Engineer: The target is a putative snRNP Sm-like protein from Archaea.

Target sequence: MQKPLNVLNQAINNQVIVTLKGNREYRGVLDGYDPHMNLVLKNAEELINSEVVRKLTVAIVRGDNVIYISP

Starting nanobody, numbered sequentially: QVQLQESGGGLVQTGGSLRLSCKASGRTSSIIVEAWSRQAPGKQREFVASISRRIGLTYYSGSVKGRFTVSRDNAKETVYLQMNDLKPEDSAVYYCAAIDDYGDVLDPDDYDYWGRGTQVTVSS

Modelled complex:
């Protein structure tokens, strides 16, 4: 069974989609993570209800808001 | 509430070095990013450097990359900015700031907590 952190490590430098509660998503290139699932994404888009509402150069996302991550 | 207190500012000659400190207190376990920004008279506040607490990633503005280093002492709840090869254009009030939820690390408007600032003056 592959450990969750190994999956994240394999996604480093790849585009990911991070889904949060409230129909909030971030899409960007995964630059870093920690065991608490805090994430850093580069060149990210913030989406609310599936619509891009802003762009972030270096997005930080607190892990306890994350529902799932799609590489 | 999180309180941030900067120290270590002062007058230094061109080419010199200075180390700034930022002590965090209060509900500091909520912080995920700490950063330095600066503001010179008549200019907008600009991002300088950041460090992601547990992730450990650092980011620098192009104007300071290679000369400034951000680091953190977890035991002391203190973030440092080592400034080397200082130039007159580095003169500004330097502010410590923190994010506790999410945002753009490079955008000062996304920071939740701010210190009062410490003056750095670089003489010719």
């Amino acid at each position: 069974m592959q450990k969750p952190l190994n999956v994240l490590n394999q996604a480093i430098n790849n585009q990911v989609i991070v889904t949060l509660k409230g129909n909030r998503e971030y899409r960007g290139v995964l630059d870093g993570y920690d065991p608490h699932m805090n994430l850093v994404l580069k060149n990210a888009e913030e989406l609310i209800n599936s619509e891009v509402v802003r762009k972030l150069t270096v997005a930080i996302v607190r892990g306890d808001n994350v529902i799932y991550i799609s590489p | 509430q999180v309180q941030l207190q900067e120290s270590g500012g002062g007058l230094v000659q061109t080419g010199g070095s200075l180390r700034l400190s930022c002590k965090a207190s209060g509900r500091t376990s909520s912080i995920i990013v700490e950063a330095w920004s600066r503001q010179a008279p008549g200019k907008q506040r600009e991002f300088v450097a950041s460090i992601s607490r547990r992730i450990g990633l650092t980011y620098y503005s192009g104007s300071v990359k290679g000369r400034f280093t951000v680091s953190r002492d977890n035991a002391k709840e203190t973030v440092y900015l080592q400034m080397n090869d200082l130039k007159p254009e580095d003169s500004a009030v330097y502010y410590c700031a923190a994010i506790d939820d999410y945002g753009d690390v490079l955008d000062p408007d996304d920071y939740d907590y701010w210190g009062r600032g410490t003056q750095v003056t670089v003489s010719s």

Every structure and binding outcome here comes from prediction, and none from measurement.

The first candidate is Asp104→Tyr, in the binder's CDR3. How does it do?

Analyst: It scores far below the starting design, with no reliable pose. Asp104 lies against the target's Leu56 and Thr57 and hydrogen-bonds to the backbone of Thr57 and Val58. A bulky ring probably cannot reproduce those short-range bonds.

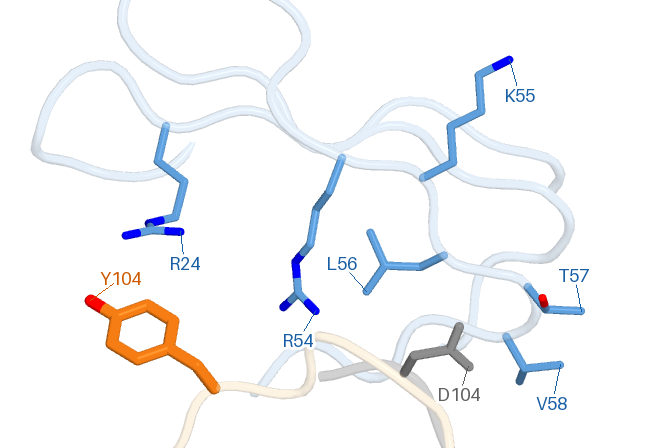
Asp104→Tyr overlaid on the earlier pose near Leu56, Thr57 and Val58, with the old side chain gray, the new one orange and target residues blue. Only one of the repeated predictions is pictured each time, with dashes for its possible hydrogen bonds; the description keeps to bonds found in a majority of the models.

Engineer: What about Ser29→Asp in CDR1 with Ile99→Phe in CDR3?

Analyst: Predicted binding is about the same, so the start remains the running best. Position 29 goes from grazing the target's Arg62 to a backbone hydrogen bond with it, while Phe99 largely loses isoleucine's contact with target Ile60. These and several shifts elsewhere may cancel out.

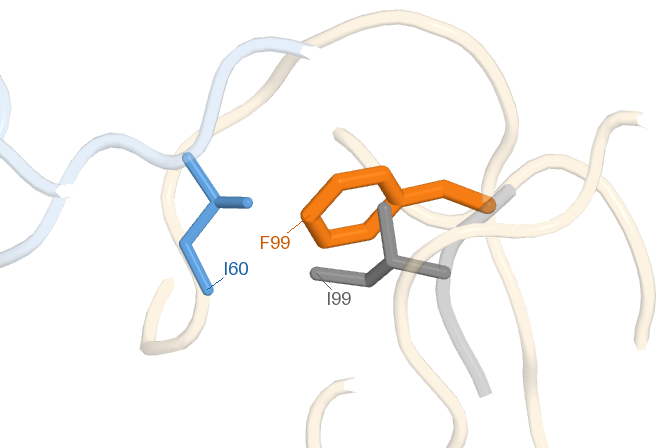
Ile99→Phe beside the target's Ile60.

Engineer: And Asp101→Ile with Tyr102→Asn, both in CDR3?

Analyst: The modelled interaction gets much weaker, and the pose becomes uncertain. Asp101 pairs backbones with the target's Arg62 and hydrogen-bonds to Asn65, while Tyr102 rests against and bonds to target Arg24. The candidate removes both a carboxylate and a ring, so neither can be singled out.

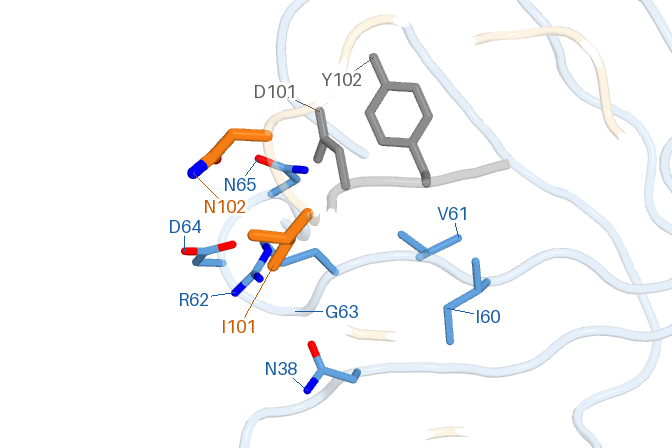
Asp101→Ile and Tyr102→Asn overlaid near the target's Val61, Arg62 and Asn65.

Engineer: How does Asp104→Glu fare?

Analyst: It is expected to be a far weaker binder, with no dependable placement. Glutamate keeps the charge but adds a carbon, which suggests that bonding to the target backbone at Thr57 and Val58 depends on aspartate's exact reach.

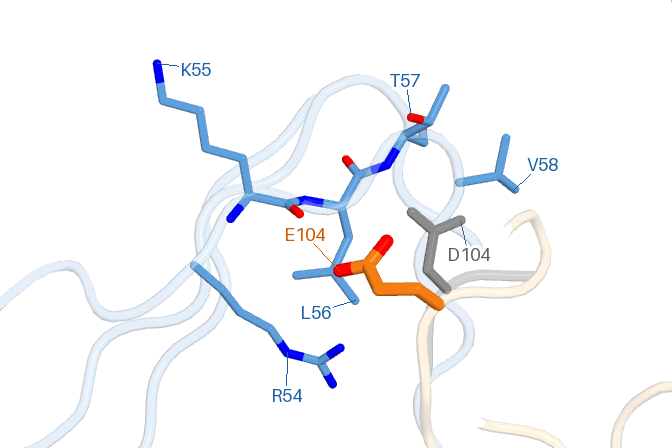
Asp104→Glu overlaid near the target's Leu56, Thr57 and Val58.

Engineer: What does Ser52→Val do in CDR2?

Analyst: It is predicted to strengthen binding and becomes the running best. Serine only brushes the target's Val40 and Ile60, whereas valine settles against Val40. That nonpolar match apparently outweighs the binder's Ile55 losing touch with target Asn38, Leu39 and Val40.

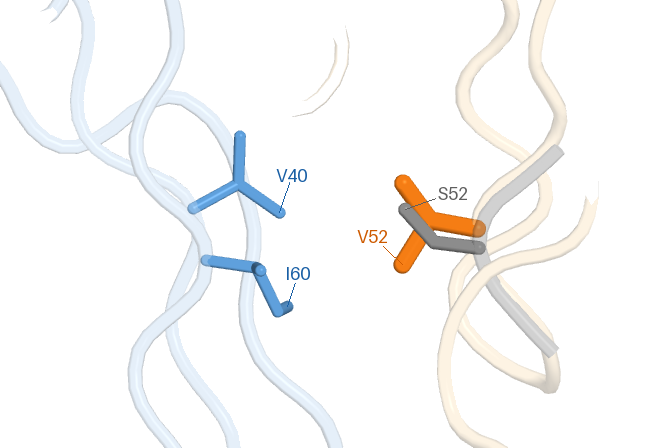
Ser52→Val with the target's Val40 and Ile60.

Engineer: With Val52 in place, what about Ile55→Asp in CDR2?

Analyst: This scores far below the running best, and no convincing pose emerges. Ile55 covers the target's Gly32, Tyr33 and Asp34. Aspartate gives up that hydrophobic cover and would bring a like charge close to Asp34, both plausible costs.

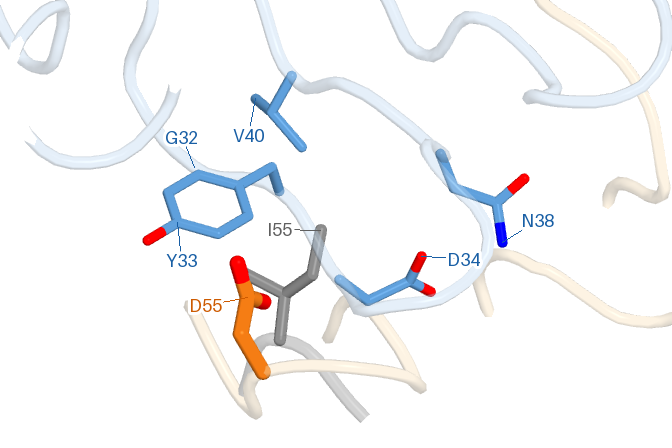
Ile55→Asp overlaid near the target's Gly32, Tyr33 and Asp34.

Engineer: And Tyr102→Glu in CDR3?

Analyst: The modelled interaction gets much weaker, leaving no trustworthy pose. In the running best, Tyr102 leans on the target's Tyr26. A charged glutamate is probably a poor replacement for a broad ring against that aromatic surface.

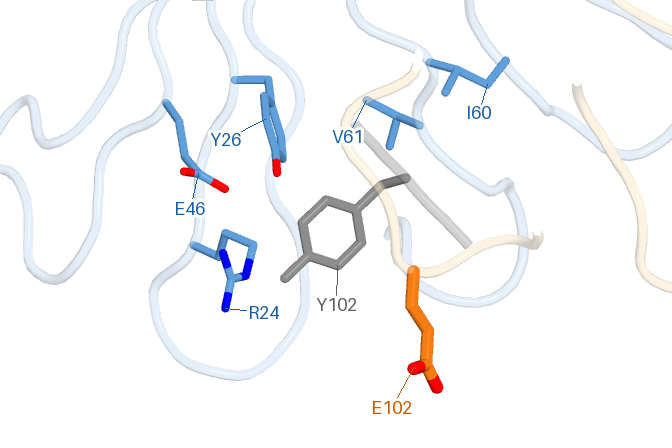
Tyr102→Glu overlaid near the target's Arg24, Tyr26 and Val61.

Engineer: What happens with Ile55→Thr?

Analyst: A much weaker binder is expected, again without a reliable pose. Threonine is branched like isoleucine and uncharged, so repulsion cannot be the whole story at this position. The target's Gly32 to Asp34 stretch seems to need a larger nonpolar partner.

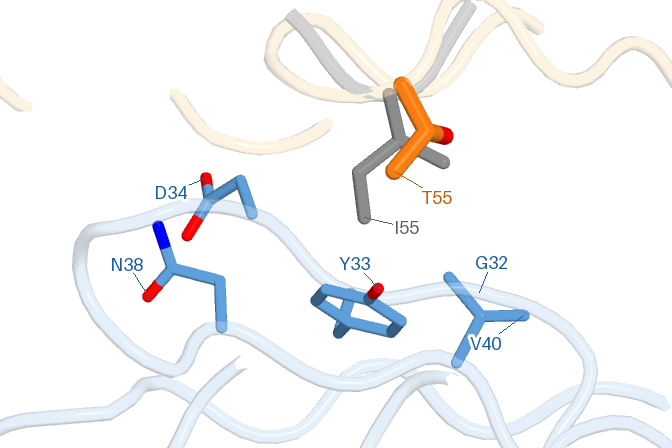
Ile55→Thr overlaid near the target's Gly32, Tyr33 and Asp34.

Engineer: How about Ile32→Leu in CDR1?

Analyst: It scores above the running best and replaces it. Both side chains touch the target's Ile60 and Arg62, so the contacts alone don't explain the gain. Leucine's different branching may simply fit better.

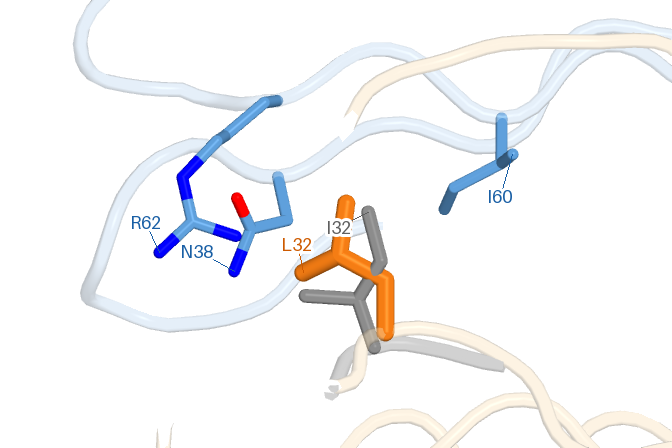
Ile32→Leu with the target's Asn38, Ile60 and Arg62.

Engineer: Keeping Leu32, what does Ile99→Thr do in CDR3?

Analyst: The modelled interaction is essentially unchanged, and Ile99 stays. Threonine loses the contact with target Ile60, and the binder's Ser30 and Asp101 lose backbone bonds to target Arg62. The contacts don't explain why this costs so little.

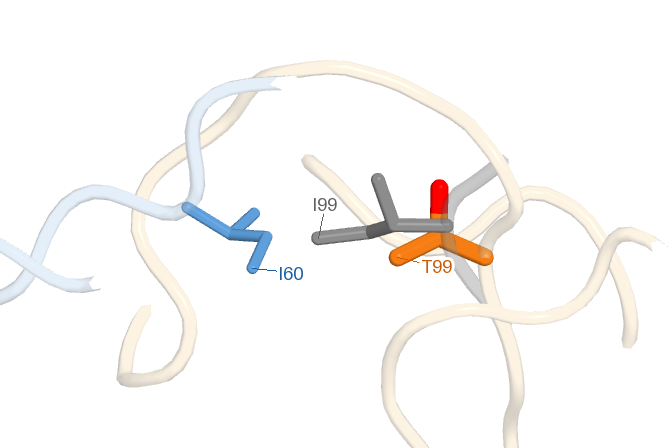
Ile99→Thr beside the target's Ile60.

Engineer: And Asp101→Gln with Val105→Phe, both in CDR3?

Analyst: The pair is predicted to weaken binding greatly. Gln101 keeps the bonds to the target's Arg62 and Asn65. Phe105 keeps valine's contacts with target Val58 and Ile60 and adds Val40 and Ala59, while the binder's Asp107 loses a salt bridge to target Arg54. Crowding by the ring or the lost charge at 101 could be responsible, but neither is isolated.

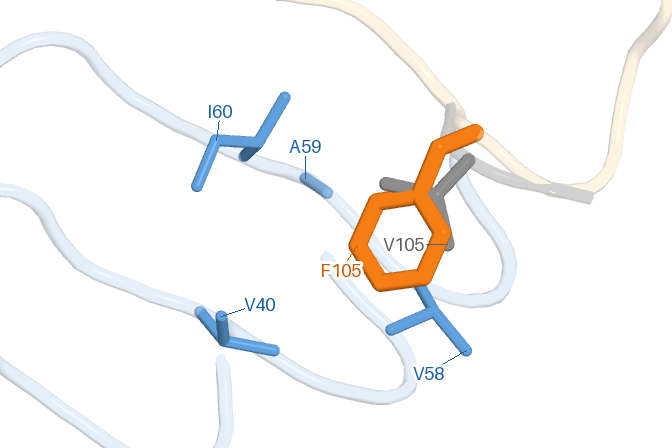
Val105→Phe with the target's Val40, Val58, Ala59 and Ile60.

Engineer: What about Leu32→Phe?

Analyst: It scores below the running best. The ring still meets the target's Ile60 and Arg62 and also reaches Asn38, but the binder's Asp101 loses its backbone bond to Arg62. The extra bulk may disturb the neighbouring CDR3.

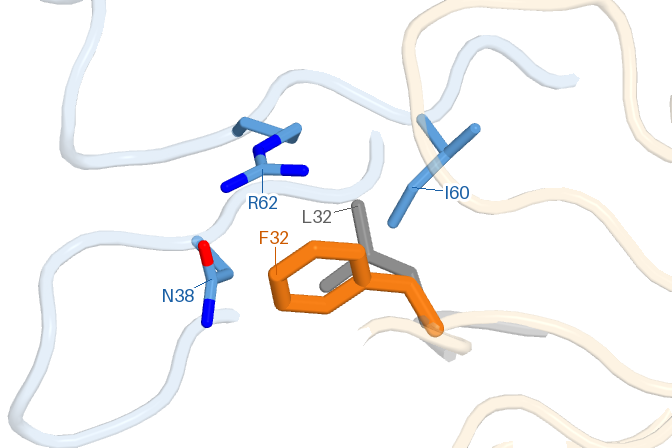
Leu32→Phe with the target's Asn38, Ile60 and Arg62.

Engineer: How does Tyr59→Phe, at the end of CDR2, compare?

Analyst: It scores about level, so Tyr59 stays. Removing the hydroxyl ends a hydrogen bond to the target's Asp31, while the ring remains against Val58. That bond appears dispensable, as does the binder's Asp107 salt bridge, which also disappears.

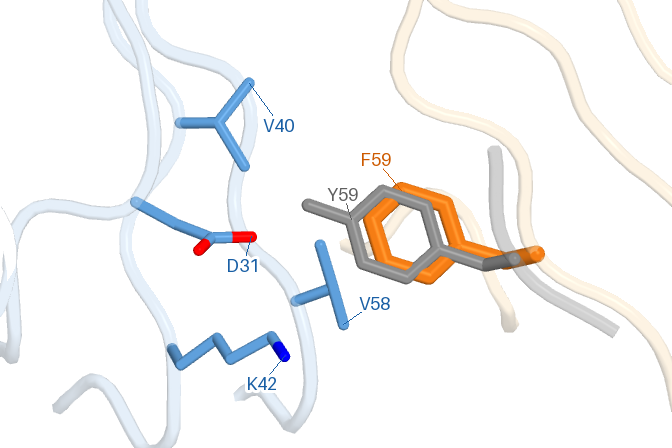
Tyr59→Phe with the target's Asp31 and Val58.

Engineer: And Ile55→Leu with Tyr59→Ile?

Analyst: The modelled interaction gets weaker. Leu55 touches the target's Gly32 and Tyr33 but not Asp34, and Ile59 keeps target Val58 without the bond to Asp31. The binder's Val52 and Leu57 also lose their contacts with target Val40 and Asp31 respectively, suggesting a looser CDR2.

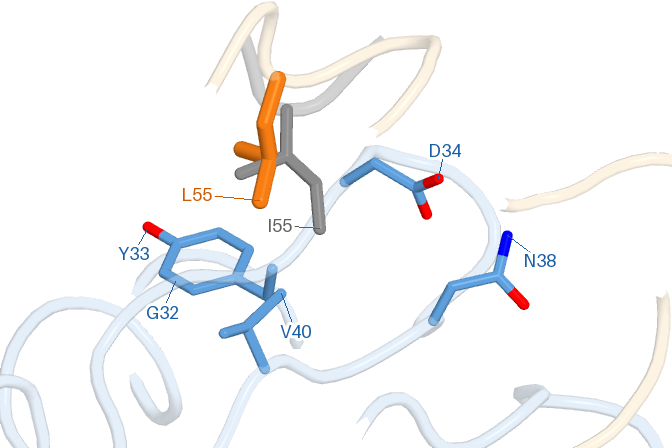
Ile55→Leu with the target's Gly32, Tyr33 and Asp34.

Engineer: What if Ile55→Leu comes with Tyr102→Ile?

Analyst: This candidate is expected to be a stronger binder, and both substitutions carry forward. Leu55 covers the target's Gly32, Tyr33 and Asp34, as isoleucine did. Position 102 trades tyrosine's hydrogen bond and contact with target Arg24 for nonpolar contact with Tyr26 and Val61. The gain belongs to the pair, though it hints that losing the ring at 59 hurt the previous candidate.

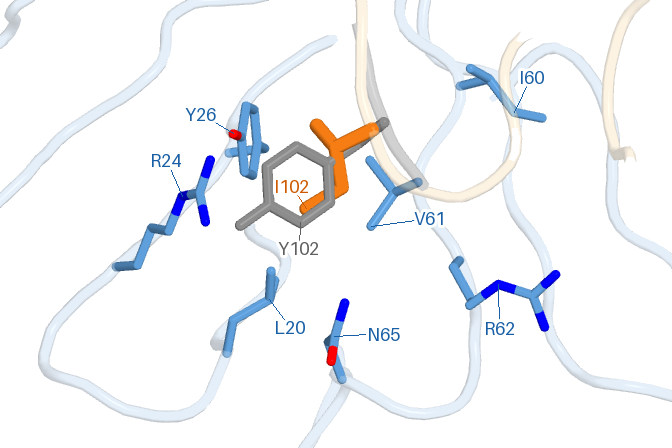
Tyr102→Ile with the target's Arg24, Tyr26 and Val61.

Engineer: What do Arg54→Ser and Leu57→Met do in the binder's CDR2?

Analyst: Together they are predicted to strengthen binding, giving a new running best. The binder's Arg54 lies against target Asp34 and His36, whereas the small serine hydrogen-bonds to Asp34. Flexible Met57 keeps leucine's contact with target Val40 and extends to Asp31, although the binder's Tyr59 loses its bond there. Either substitution could supply the gain.

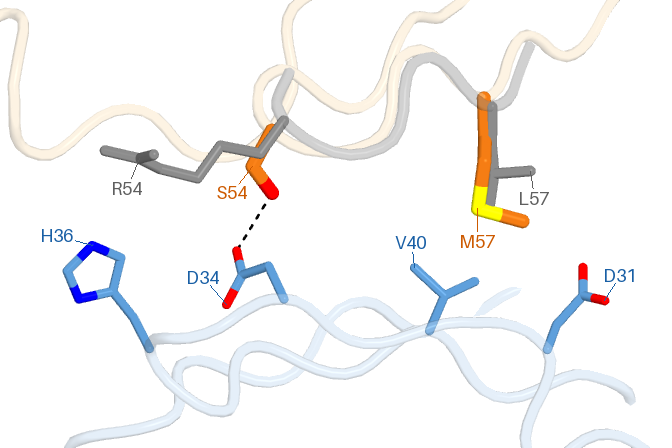
Arg54→Ser and Leu57→Met with the target's Asp31, Asp34, His36 and Val40.

Engineer: How about Asp101→Glu in CDR3?

Analyst: Predicted binding hardly moves, and Asp101 is retained. Glutamate preserves the backbone bond to the target's Arg62 and the hydrogen bond to Asn65. Unlike position 104, this site seems to have room for a longer acid.

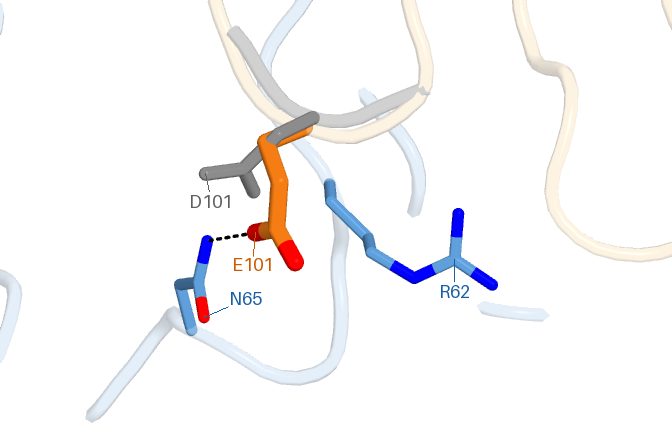
Asp101→Glu with the target's Arg62 and Asn65.

Engineer: And Leu106→Gln, also in CDR3?

Analyst: It scores about the same, so the running best stands. Leucine rests on the target's Thr57 and Val58, which glutamine only skims. That packing probably contributes little.

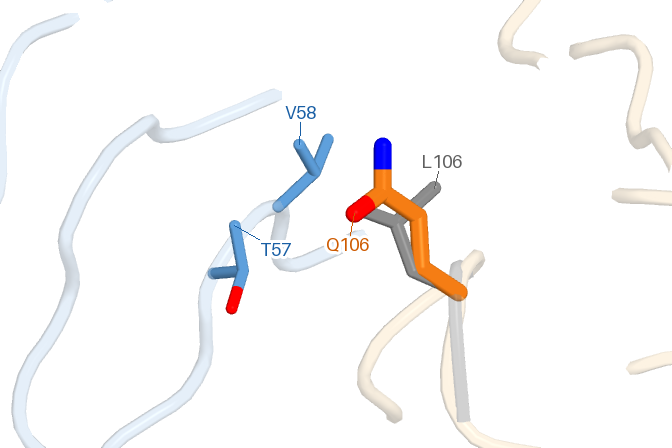
Leu106→Gln with the target's Thr57 and Val58.

Engineer: What about Tyr59→Asp with Asp104→Tyr?

Analyst: The modelled interaction gets far weaker, with no credible pose. The candidate removes both the ring against target Val58 and the carboxylate bonded to the Thr57 and Val58 backbone. Asp104→Tyr alone had a similarly large effect earlier, so this says little about Asp59.

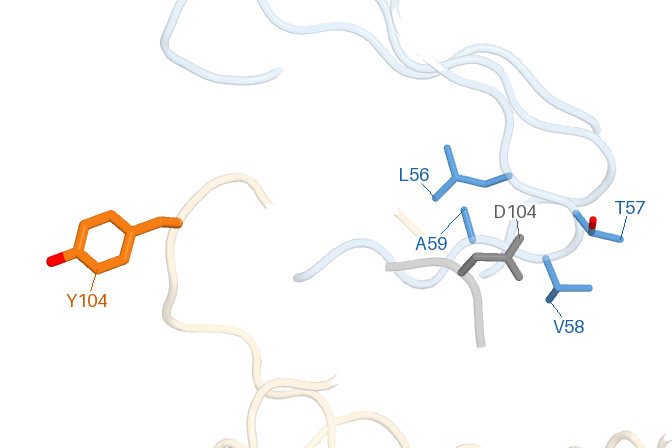
Asp104→Tyr overlaid near the target's Leu56, Thr57 and Val58.

Engineer: Which design comes out best overall?

Analyst: The one carrying Ile32→Leu, Ser52→Val, Arg54→Ser, Ile55→Leu, Leu57→Met and Tyr102→Ile. It scores far above the start, and its predicted interface is confident.

Its sequence is: QVQLQESGGGLVQTGGSLRLSCKASGRTSSILVEAWSRQAPGKQREFVASIVRSLGMTYYSGSVKGRFTVSRDNAKETVYLQMNDLKPEDSAVYYCAAIDDIGDVLDPDDYDYWGRGTQVTVSS

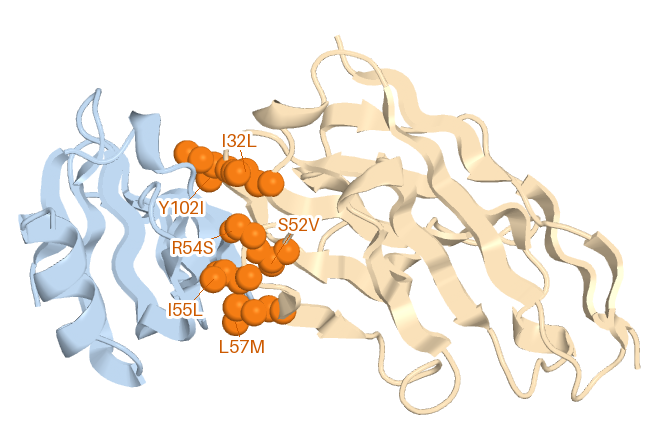
The final complex, with the target pale blue, the binder pale orange and side chains that differ from the start as orange spheres.

Engineer: So what does this target want from a binder?

Analyst: The predictions favor a CDR3 that runs along the target's Val58 to Arg62 segment, with backbone bonds from binder positions 101, 103 and 105. Aspartate at 104 grips the target backbone, and either acid suits 101.

Around that, they favor medium-sized nonpolar side chains: Leu32 against target Ile60 and Arg62, Val52 against Val40, and leucine or isoleucine at 55 over Gly32 and Tyr33. Ile102 against target Tyr26 and Val61, Ser54 at Asp34 and Met57 at Asp31 and Val40 are favored too, though each arrived in a pair. Either tyrosine or phenylalanine serves at binder position 59, while 99 and 106 tolerate the polar replacements tried.

The predictions argue against glutamate or tyrosine at 104, small polar residues at 55, glutamate at 102, phenylalanine at 32, and Gln101 combined with Phe105. Extra contacts from a larger side chain do not by themselves mean stronger predicted binding.